Side-chain changes in an antibody Fv against an archaeal ferredoxin

The starting design was a 223-residue antibody Fv, modeled against the loops and neighboring helices and strands of an archaeal ferredoxin.

Ferredoxin target: MAKYKVEINPRENCISDMVCVSICPDVFEMSPEDNKSQIVEKYRADKANIAVGIVPEDLKSCVEDAAAACPVQIIHVTKAE

Starting design: VH: QVQLQESGPGLVKPSETLSLTCTVSGFSISNYLLHWVRQAPGKGLEWLGVITHNGETWYNTPFTSRLTISVDTSKNQFSLKLSSVTAADTAVYYCARSLFGYLDHWGQGTLVTVSS VL: EIVLTQSPDFQSVTPKEKVTITCRASQSVYKLLHWYQQKPDQSPKLLIKHASELVSGIPSRFSGSGSGTDFTLTINSLEAEDAATYYCQQHLNLRWTFGQGTKLEIK

Computed backbone of the complex, before any changes:
């Protein structure tokens, strides 16, 4: 099964509008620290890196939808090796 | 207490520039998006635009050529300039803030009349 | 452009009745839809956020539901003070747009 890398970069540009969380709540959540989008711990490749996740193929479409709807274009989805 | 207050001239002549300032208190501008919304007499709410604390702006399409929103974080203020006004721009103008997409606090509004 | 269409435009209502107001989006806005109450000569007041989350301090007779394109605001037992104009609002695609409003009047 293919896996996909999801990256929030630059995360500081998040405008805190909850769009990605509303579209793909399985992958995105709002950080209680700064109210910016982060990857849920389940899908983080490195627990300490809140901006990068690896998701299975069945979540590909919802992370791509979140990326397309992001008003500041900070969500990047690429095929993982 | 969170407060937003509009100020500026209530009467503007046609073809001139409408200029308003919103002064905020009780919250940090850096944590919120800052909006201008207007309402013509007897009509619905019309979103004009929004600004971030860094000065990034997004405007409603009909206003892109006439509208400028700016922010001064050191004064806890943001402002609106609408150029080349006509009677169609007569409205109550509100400033408001948002976090998470909804406008949770609004100013009381100021009526601006465009008339000779 | 996402258009929000509210129904009805006007409704004359009797106190203690259940009132339902709808908002239909021209394309999916997920749950990114919010409801406001505006009384005459006042600024709008947020009632419901993200389709169904009641704002603190708003009476529990207000509720919201829906997702995607079809949303409903319900007032379970109308009070006289609920006579107002109600707006839905979405913010997808860098656009904060409002429905045209629904005015409730007391019979």
């Amino acid at each position: 099964m293919a896996k996909y890398k999801v990256e929030i970069n630059p995360r500081e540009n998040c405008i805190s509008d909850m769009v990605c969380v509303s579209i793909c709540p399985d992958v995105f959540e709002m950080s209680p620290e700064d109210n910016k989008s982060q990857i849920v711990e389940k899908y983080r490749a490195d627990k300490a890196n809140i901006a990068v996740g690896i998701v299975p193929e069945d979540l590909k479409s919802c992370v791509e939808d979140a990326a397309a709807a992001c008003p500041v274009q900070i969500i990047h989805v690429t095929k993982a090796e | 207490q969170v407060q937003l207050q509009e100020s500026g001239p209530g009467l503007v002549k046609p073809s001139e520039t409408l200029s308003l300032t919103c002064t905020v208190s009780g919250f940090s501008i850096s944590n919120y998006l800052l909006h201008w919304v207007r309402q013509a007499p007897g009509k619905g709410l019309e979103w004009l635009g929004v600004i971030t604390h860094n000065g990034e702006t997004w405007y409603n399409t009909p206003f892109t050529s006439r509208l400028t929103i700016s922010v001064d974080t050191s004064k806890n203020q943001f402002s609106l300039k609408l150029s080349s006004v006509t009677a169609a721009d007569t409205a109550v103008y509100y400033c408001a803030r948002s976090l998470f997409g909804y406008l949770d606090h609004w100013g009381q509004g100021t009526l601006v009349t465009v008339s000779s | 452009e996402i258009v929000l269409t509210q129904s009805p435009d006007f409704q004359s209502v009797t106190p203690k009745e259940k009132v339902t107001i709808t908002c239909r989006a021209s394309q999916s806005v997920y749950k990114l839809l919010h409801w406001y109450q505006q009384k005459p000569d006042q600024s709008p007041k947020l009632l419901i956020k993200h389709a169904s989350e009641l704002v603190s301090g708003i009476p529990s007779r207000f509720s919201g539901s829906g997702s995607g394109t079809d949303f409903t605001l319900t007032i379970n037992s109308l009070e006289a003070e609920d006579a107002a104009t109600y707006y839905c609002q979405q913010h997808l695609n860098l656009r904060w747009t409002f429905g045209q409003g629904t005015k409730l009047e007391i019979k």

All structures and outcomes here were computed, by comparing predicted interfaces, and none was measured. Numbering runs sequentially along each chain, without an antibody scheme. Binder residues carry the prefix VH or VL, and the others belong to the target.

VH Phe100, in CDR-H3, lay against target Ser16, Met18, Met30 and Asn35 and shared a backbone hydrogen bond with Ser16, while VH Leu33 rested on Ile15. In CDR-L1, VL Tyr30, VL Lys31 and VL Leu32 met the helical residues Val19, Ser22 and Ile23. VL His50 touched Met18. In CDR-L3, VL His91 hydrogen-bonded to the backbone of Asp17, VL Leu92 met Val19, and VL Leu94 met Pro71. Each mutant was compared with the parent sequence, meaning the best design up to that point.

The predicted binding call for VH F100Y + VL L32H was a loss. The changes added a hydroxyl to the ring beside target Met18 and Met30 and put a polar ring where leucine had met Val19 and Ser22. The mutant could not be placed reliably on the target. Added polarity may have suited these largely nonpolar contacts poorly, but either change could have been responsible.

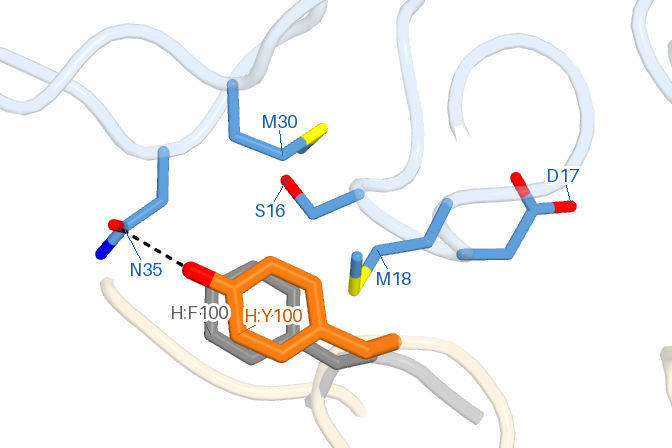
VH F100Y is shown with the old side chain in gray, the new one in orange, and target Ser16, Asp17, Met18, Met30 and Asn35 in blue. Here and below, any dashes link polar atoms that lie close in one sampled model; the text counts only contacts that most of the models share.

The VL L32K + VL L92M mutant looked, in the model, like a worse binder than the parent sequence. Both leucines had leaned on target Val19, and their replacements had no dependable placement. A charged lysine beside valine is a plausible cost, although the more flexible methionine may also have contributed.

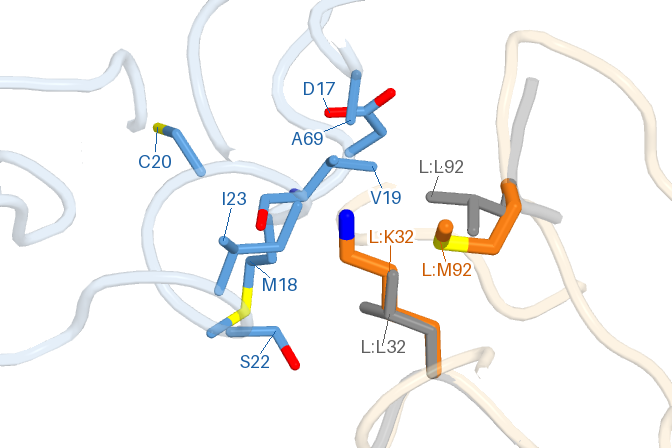
VL L32K + VL L92M is laid onto the parent's pose near target Val19, Ser22, Ile23 and Ala69.

The next change modeled was VH L99S, and it appeared to impair binding. This CDR-H3 leucine had only grazed target Ser16 and Asn35, and the mutant's pose was uncertain, so the contacts explain little. Leucine may have helped support the loop carrying VH Phe100.

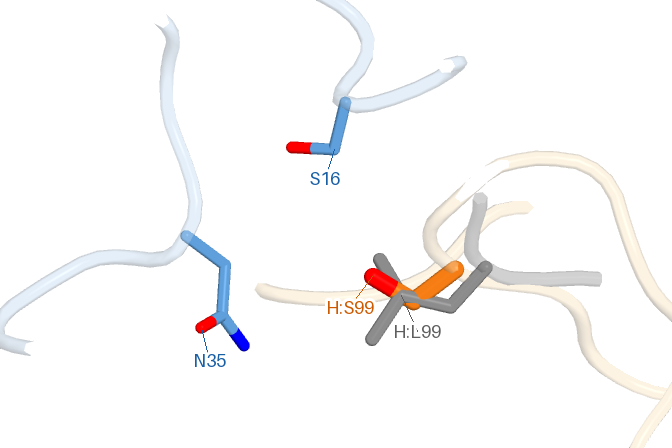
VH L99S is shown beside target Ser16 and Asn35.

Modeling suggested that, with VH I29L, the binder retained about the same affinity. The CDR-H1 isoleucine had no consistent contact with the target, and exchanging it for an isomer preserved size and hydrophobicity. The mutant's pose was unresolved, and the change was not kept.

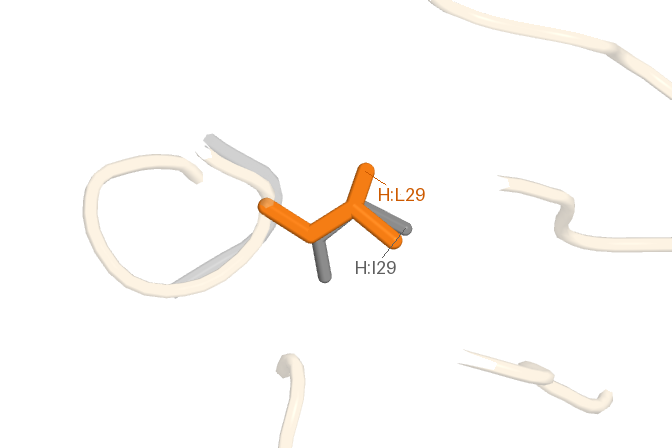
VH I29L is shown with no target residue close enough to be drawn.

For VL L32H alone, the predicted call was a loss. The leucine had fitted against target Val19 and Ser22, whereas the histidine could not be positioned with confidence. This isolated one change from the first mutant and suggested that the helical surface suits leucine better than a flat, polar ring.

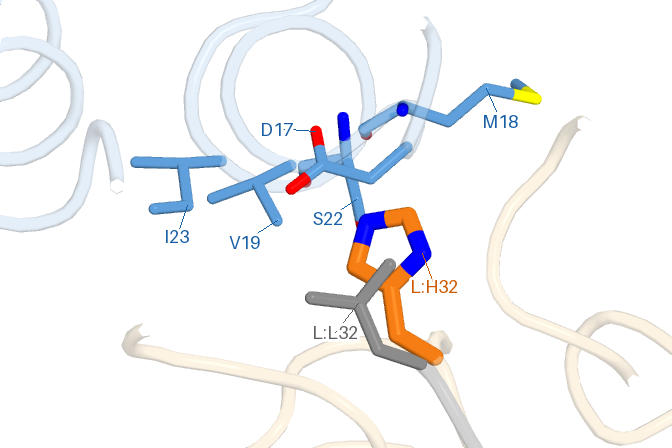
VL L32H is laid onto the parent's pose near target Val19, Ser22 and Ile23.

The VH F100W mutant looked like a weaker predicted binder than the parent sequence. Tryptophan kept the aromatic character but gave no reliable pose. Its larger ring system may not have fitted the space that phenylalanine occupied among target Ser16, Met18, Met30 and Asn35.

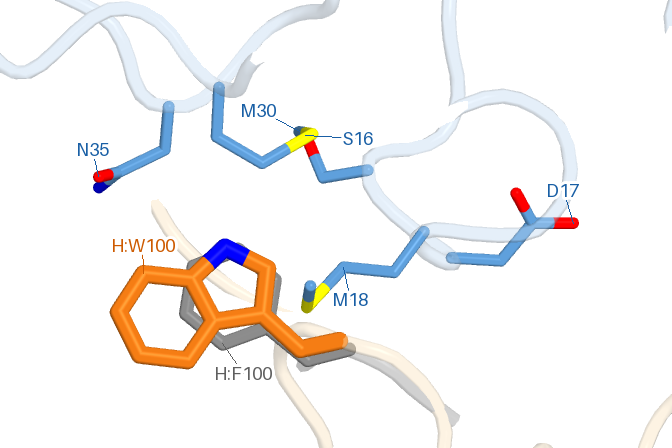
VH F100W is shown among target Ser16, Met18, Met30 and Asn35.

When VH F100G was modeled, it appeared to impair binding. Glycine removed the ring that had covered the target's methionines and allowed more backbone freedom, and no clear pose emerged. With both a larger and a smaller residue disfavored, phenylalanine seemed well matched to the site in size.

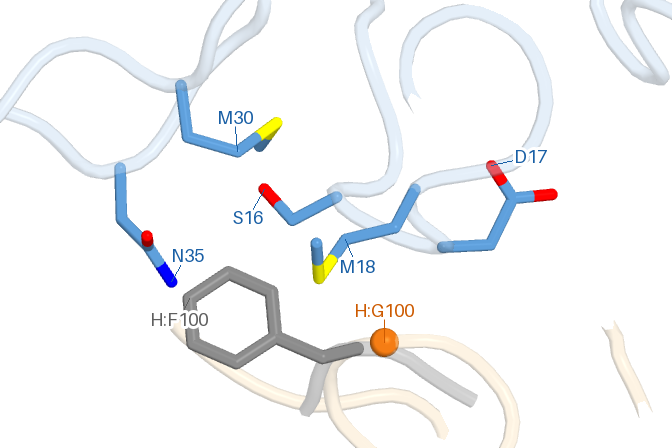
VH F100G is shown among target Ser16, Met18, Met30 and Asn35.

Modeling suggested that, upon VL Y30S + VL L32I, the binder lost affinity. The tyrosine had lain against target Ile23 and the leucine against Val19 and Ser22, but the new contacts could not be established. Serine offers much less surface, and isoleucine branches closer to the backbone than leucine. Either could have loosened the fit to the helix.

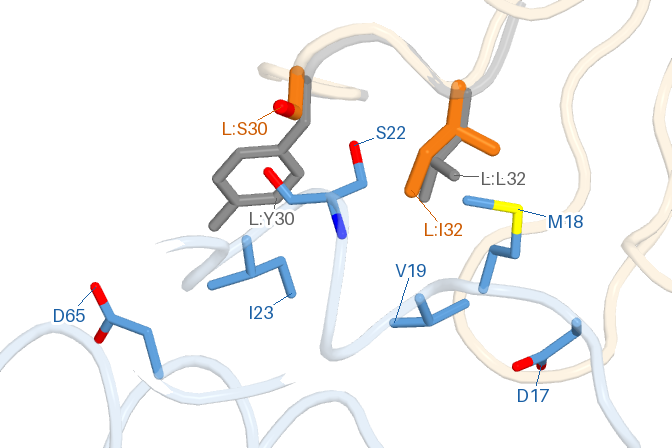
VL Y30S + VL L32I is laid onto the parent's pose near target Val19, Ser22, Ile23 and Asp65.

The predicted binding call for VH L33N + VL L94N was a large gain. In CDR-H1, VH Asn33 replaced a nonpolar contact with target Ile15 by a hydrogen bond to its backbone. In CDR-L3, VL Asn94 stayed against Pro71, as the leucine had. CDR-H2 also gained contacts: VH Thr52 and VH His53 met Ile15, and the histidine hydrogen-bonded to the backbone of Cys14. Meanwhile, VH Phe100 lost its backbone bond to Ser16 and its contact with Met30.

A loop often leaves backbone groups free for a short amide to pair with, and such pairing may have seated VH more closely here. Neither change was tried alone, however, so the gain belongs to the pair. Both were carried forward in the new parent sequence.

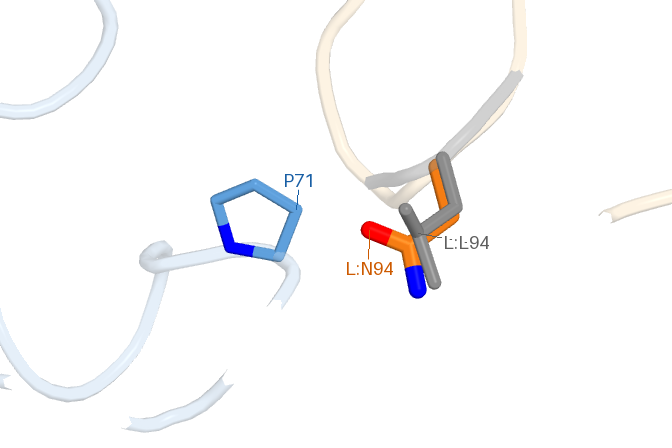
VL L94N is shown beside target Pro71.

The VH T52W mutant looked, by prediction, like a worse binder than this parent. Tryptophan still touched target Ile15, as threonine had, and VH Phe100 regained Met30. However, VH Trp58, also in CDR-H2, lost its contacts with Ile15, Pro71 and Val72. The bulky new ring probably kept its own contact at its neighbor's expense.

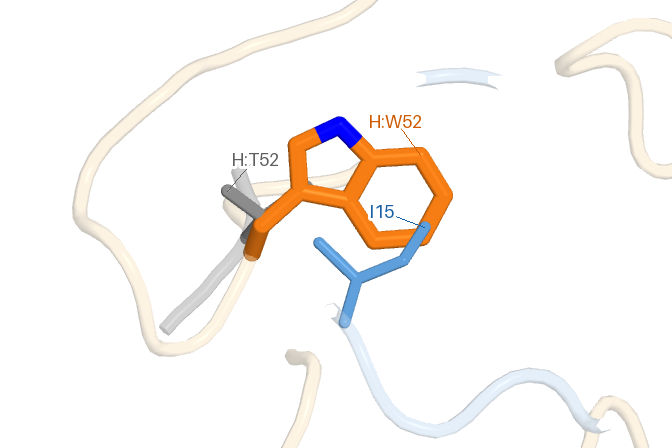
VH T52W is shown beside target Ile15.

The pair modeled next, VH L99H + VL K31T, appeared to impair binding. VH Leu99 now lay against target Ser16 and Asn35 in the parent. Histidine kept the Asn35 contact and added a hydrogen bond to it, but left Ser16. VL Thr31 hydrogen-bonded to Ser22, where the lysine had used its backbone, and VH Phe100 recovered its Ser16 bond and Met30 contact. These contacts do not readily explain the loss. In general, a new hydrogen bond need not repay the cost of taking polar groups out of water.

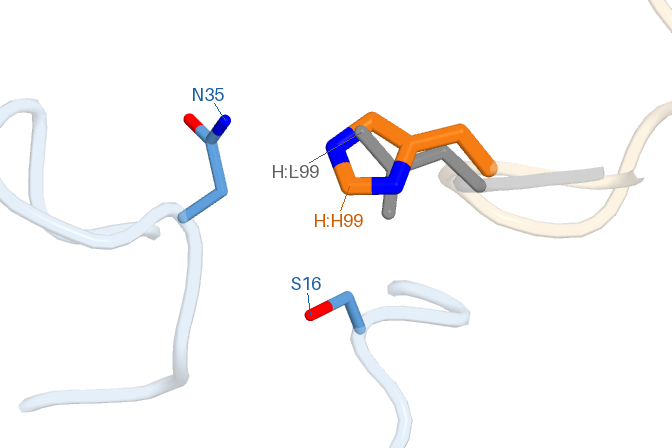
VH L99H is shown beside target Ser16 and Asn35.

Modeling suggested that VH H53F + VL H50M cost the binder affinity. VH Phe53 touched target Ile15 and Ser16, but lacked the ring nitrogens of histidine, and the hydrogen bond to the Cys14 backbone disappeared. In CDR-L2, VL Met50 preserved the contact with Met18. The missing bond is a likely cause, although the changes were not separated.

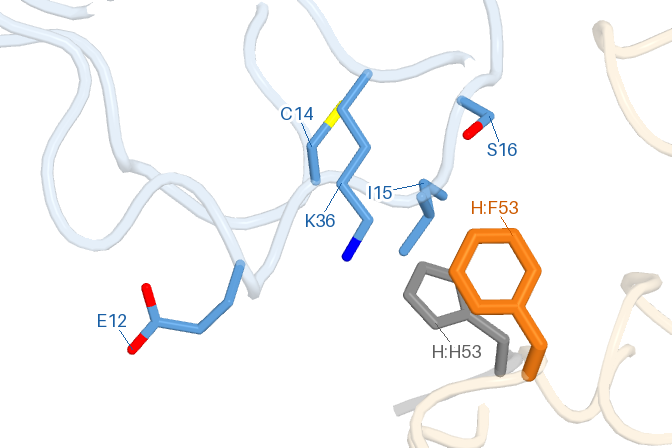
VH H53F is shown near target Cys14, Ile15 and Ser16.

The predicted call for VH N33Y + VL L32H was a large loss. The changes removed the asparagine bonded to the target's Ile15 backbone and the leucine against Val19 and Ser22, and left no trustworthy pose. The histidine had already been unfavorable alone in the starting design. Tyrosine was probably too long to reproduce the asparagine's bond, but its share of the loss is unknown.

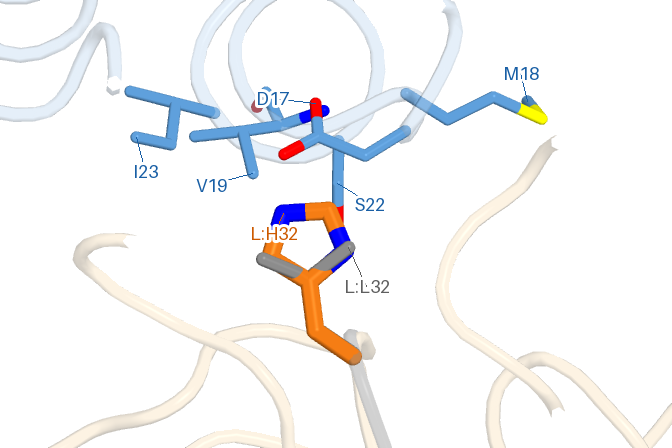
VL L32H is laid onto the parent's pose near target Asp17, Met18, Val19, Ser22 and Ile23.

The VL H91N mutant looked, in the model, like a better binder than the parent sequence. Asparagine kept the hydrogen bond from CDR-L3 to the backbone of target Asp17, while giving up the histidine's packing against that residue. VH Phe100 regained its backbone bond to Ser16 and its contact with Met30, although VH Trp58 lost Pro71. The smaller side chain may have let the target loop settle against CDR-H3. The change was carried forward into the parent sequence.

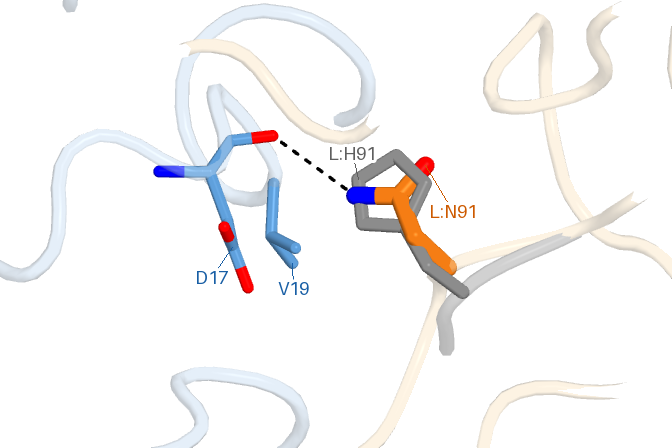
VL H91N is shown beside target Asp17 and Val19.

VH L99S was modeled again in this new background, and it appeared to impair binding. Leucine had rested against target Ser16 and Asn35, whereas serine only brushed Ser16. Lost packing is a reasonable explanation here, and the same outcome in the starting design suggests that the leucine also supported its own loop.

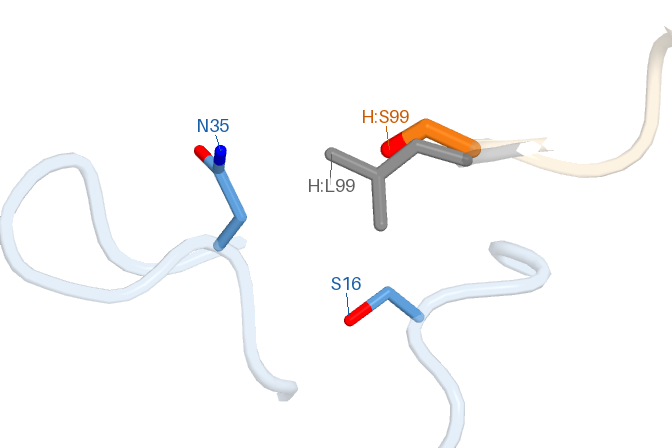
VH L99S is shown with target Ser16 and Asn35.

Modeling suggested that, upon VH E56Q, the binder's affinity stayed about the same. Glutamate and glutamine alike made only glancing contact with target Val72, so the charge at this CDR-H2 position seemed to matter little. The change was not kept.

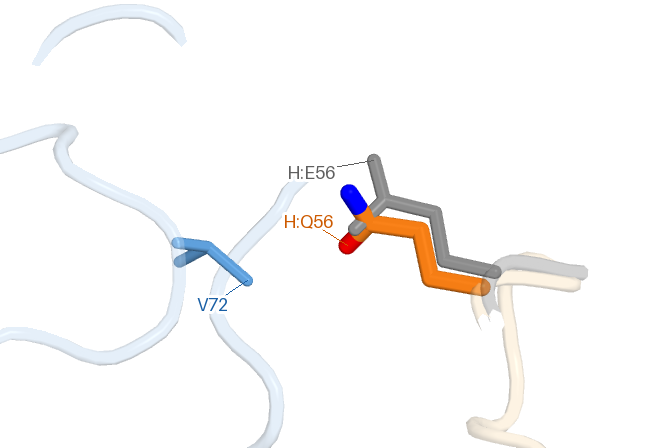
VH E56Q is shown near target Val72.

The best design overall therefore carried VH L33N + VL H91N + VL L94N. It was predicted to bind far better than the starting design, with moderate confidence in the modeled interface.

Final design: VH: QVQLQESGPGLVKPSETLSLTCTVSGFSISNYNLHWVRQAPGKGLEWLGVITHNGETWYNTPFTSRLTISVDTSKNQFSLKLSSVTAADTAVYYCARSLFGYLDHWGQGTLVTVSS VL: EIVLTQSPDFQSVTPKEKVTITCRASQSVYKLLHWYQQKPDQSPKLLIKHASELVSGIPSRFSGSGSGTDFTLTINSLEAEDAATYYCQQNLNNRWTFGQGTKLEIK

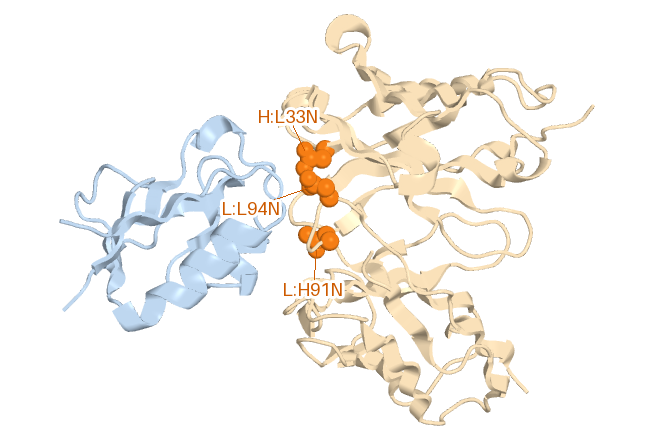
The whole final complex is shown with the target in pale blue, the binder in pale orange, and the side chains changed by VH L33N + VL H91N + VL L94N as orange spheres.

Against this ferredoxin, the predictions favored a binder that paired with the backbone from target Asn13 to Asp17. In the final model, VH Asn54 bonded to Asn13, VH His53 to Cys14, VH Asn33 to Ile15, the backbone of VH Phe100 to Ser16, and VL Asn91 to Asp17. Compact hydrogen-bonding side chains suited this task. The evidence was clearest for VL Asn91, since VH Asn33 was favored only together with VL Asn94 beside Pro71.

Around those bonds, the predictions favored keeping side chains of fitting size: phenylalanine at VH 100 against Met18 and Met30, leucine at VH 99 against Ser16 and Asn35, leucine at VL 32 against Val19 and Ser22, and the small threonine at VH 52 beside Ile15. VL Tyr30, VL Lys31, VL His50 and VH Trp58 completed the interface, though none was tested alone. The changes predicted to be worth avoiding were tryptophan at VH 52, a much larger or smaller residue at VH 100, and the polar replacements tried for the leucines at VH 99 and VL 32.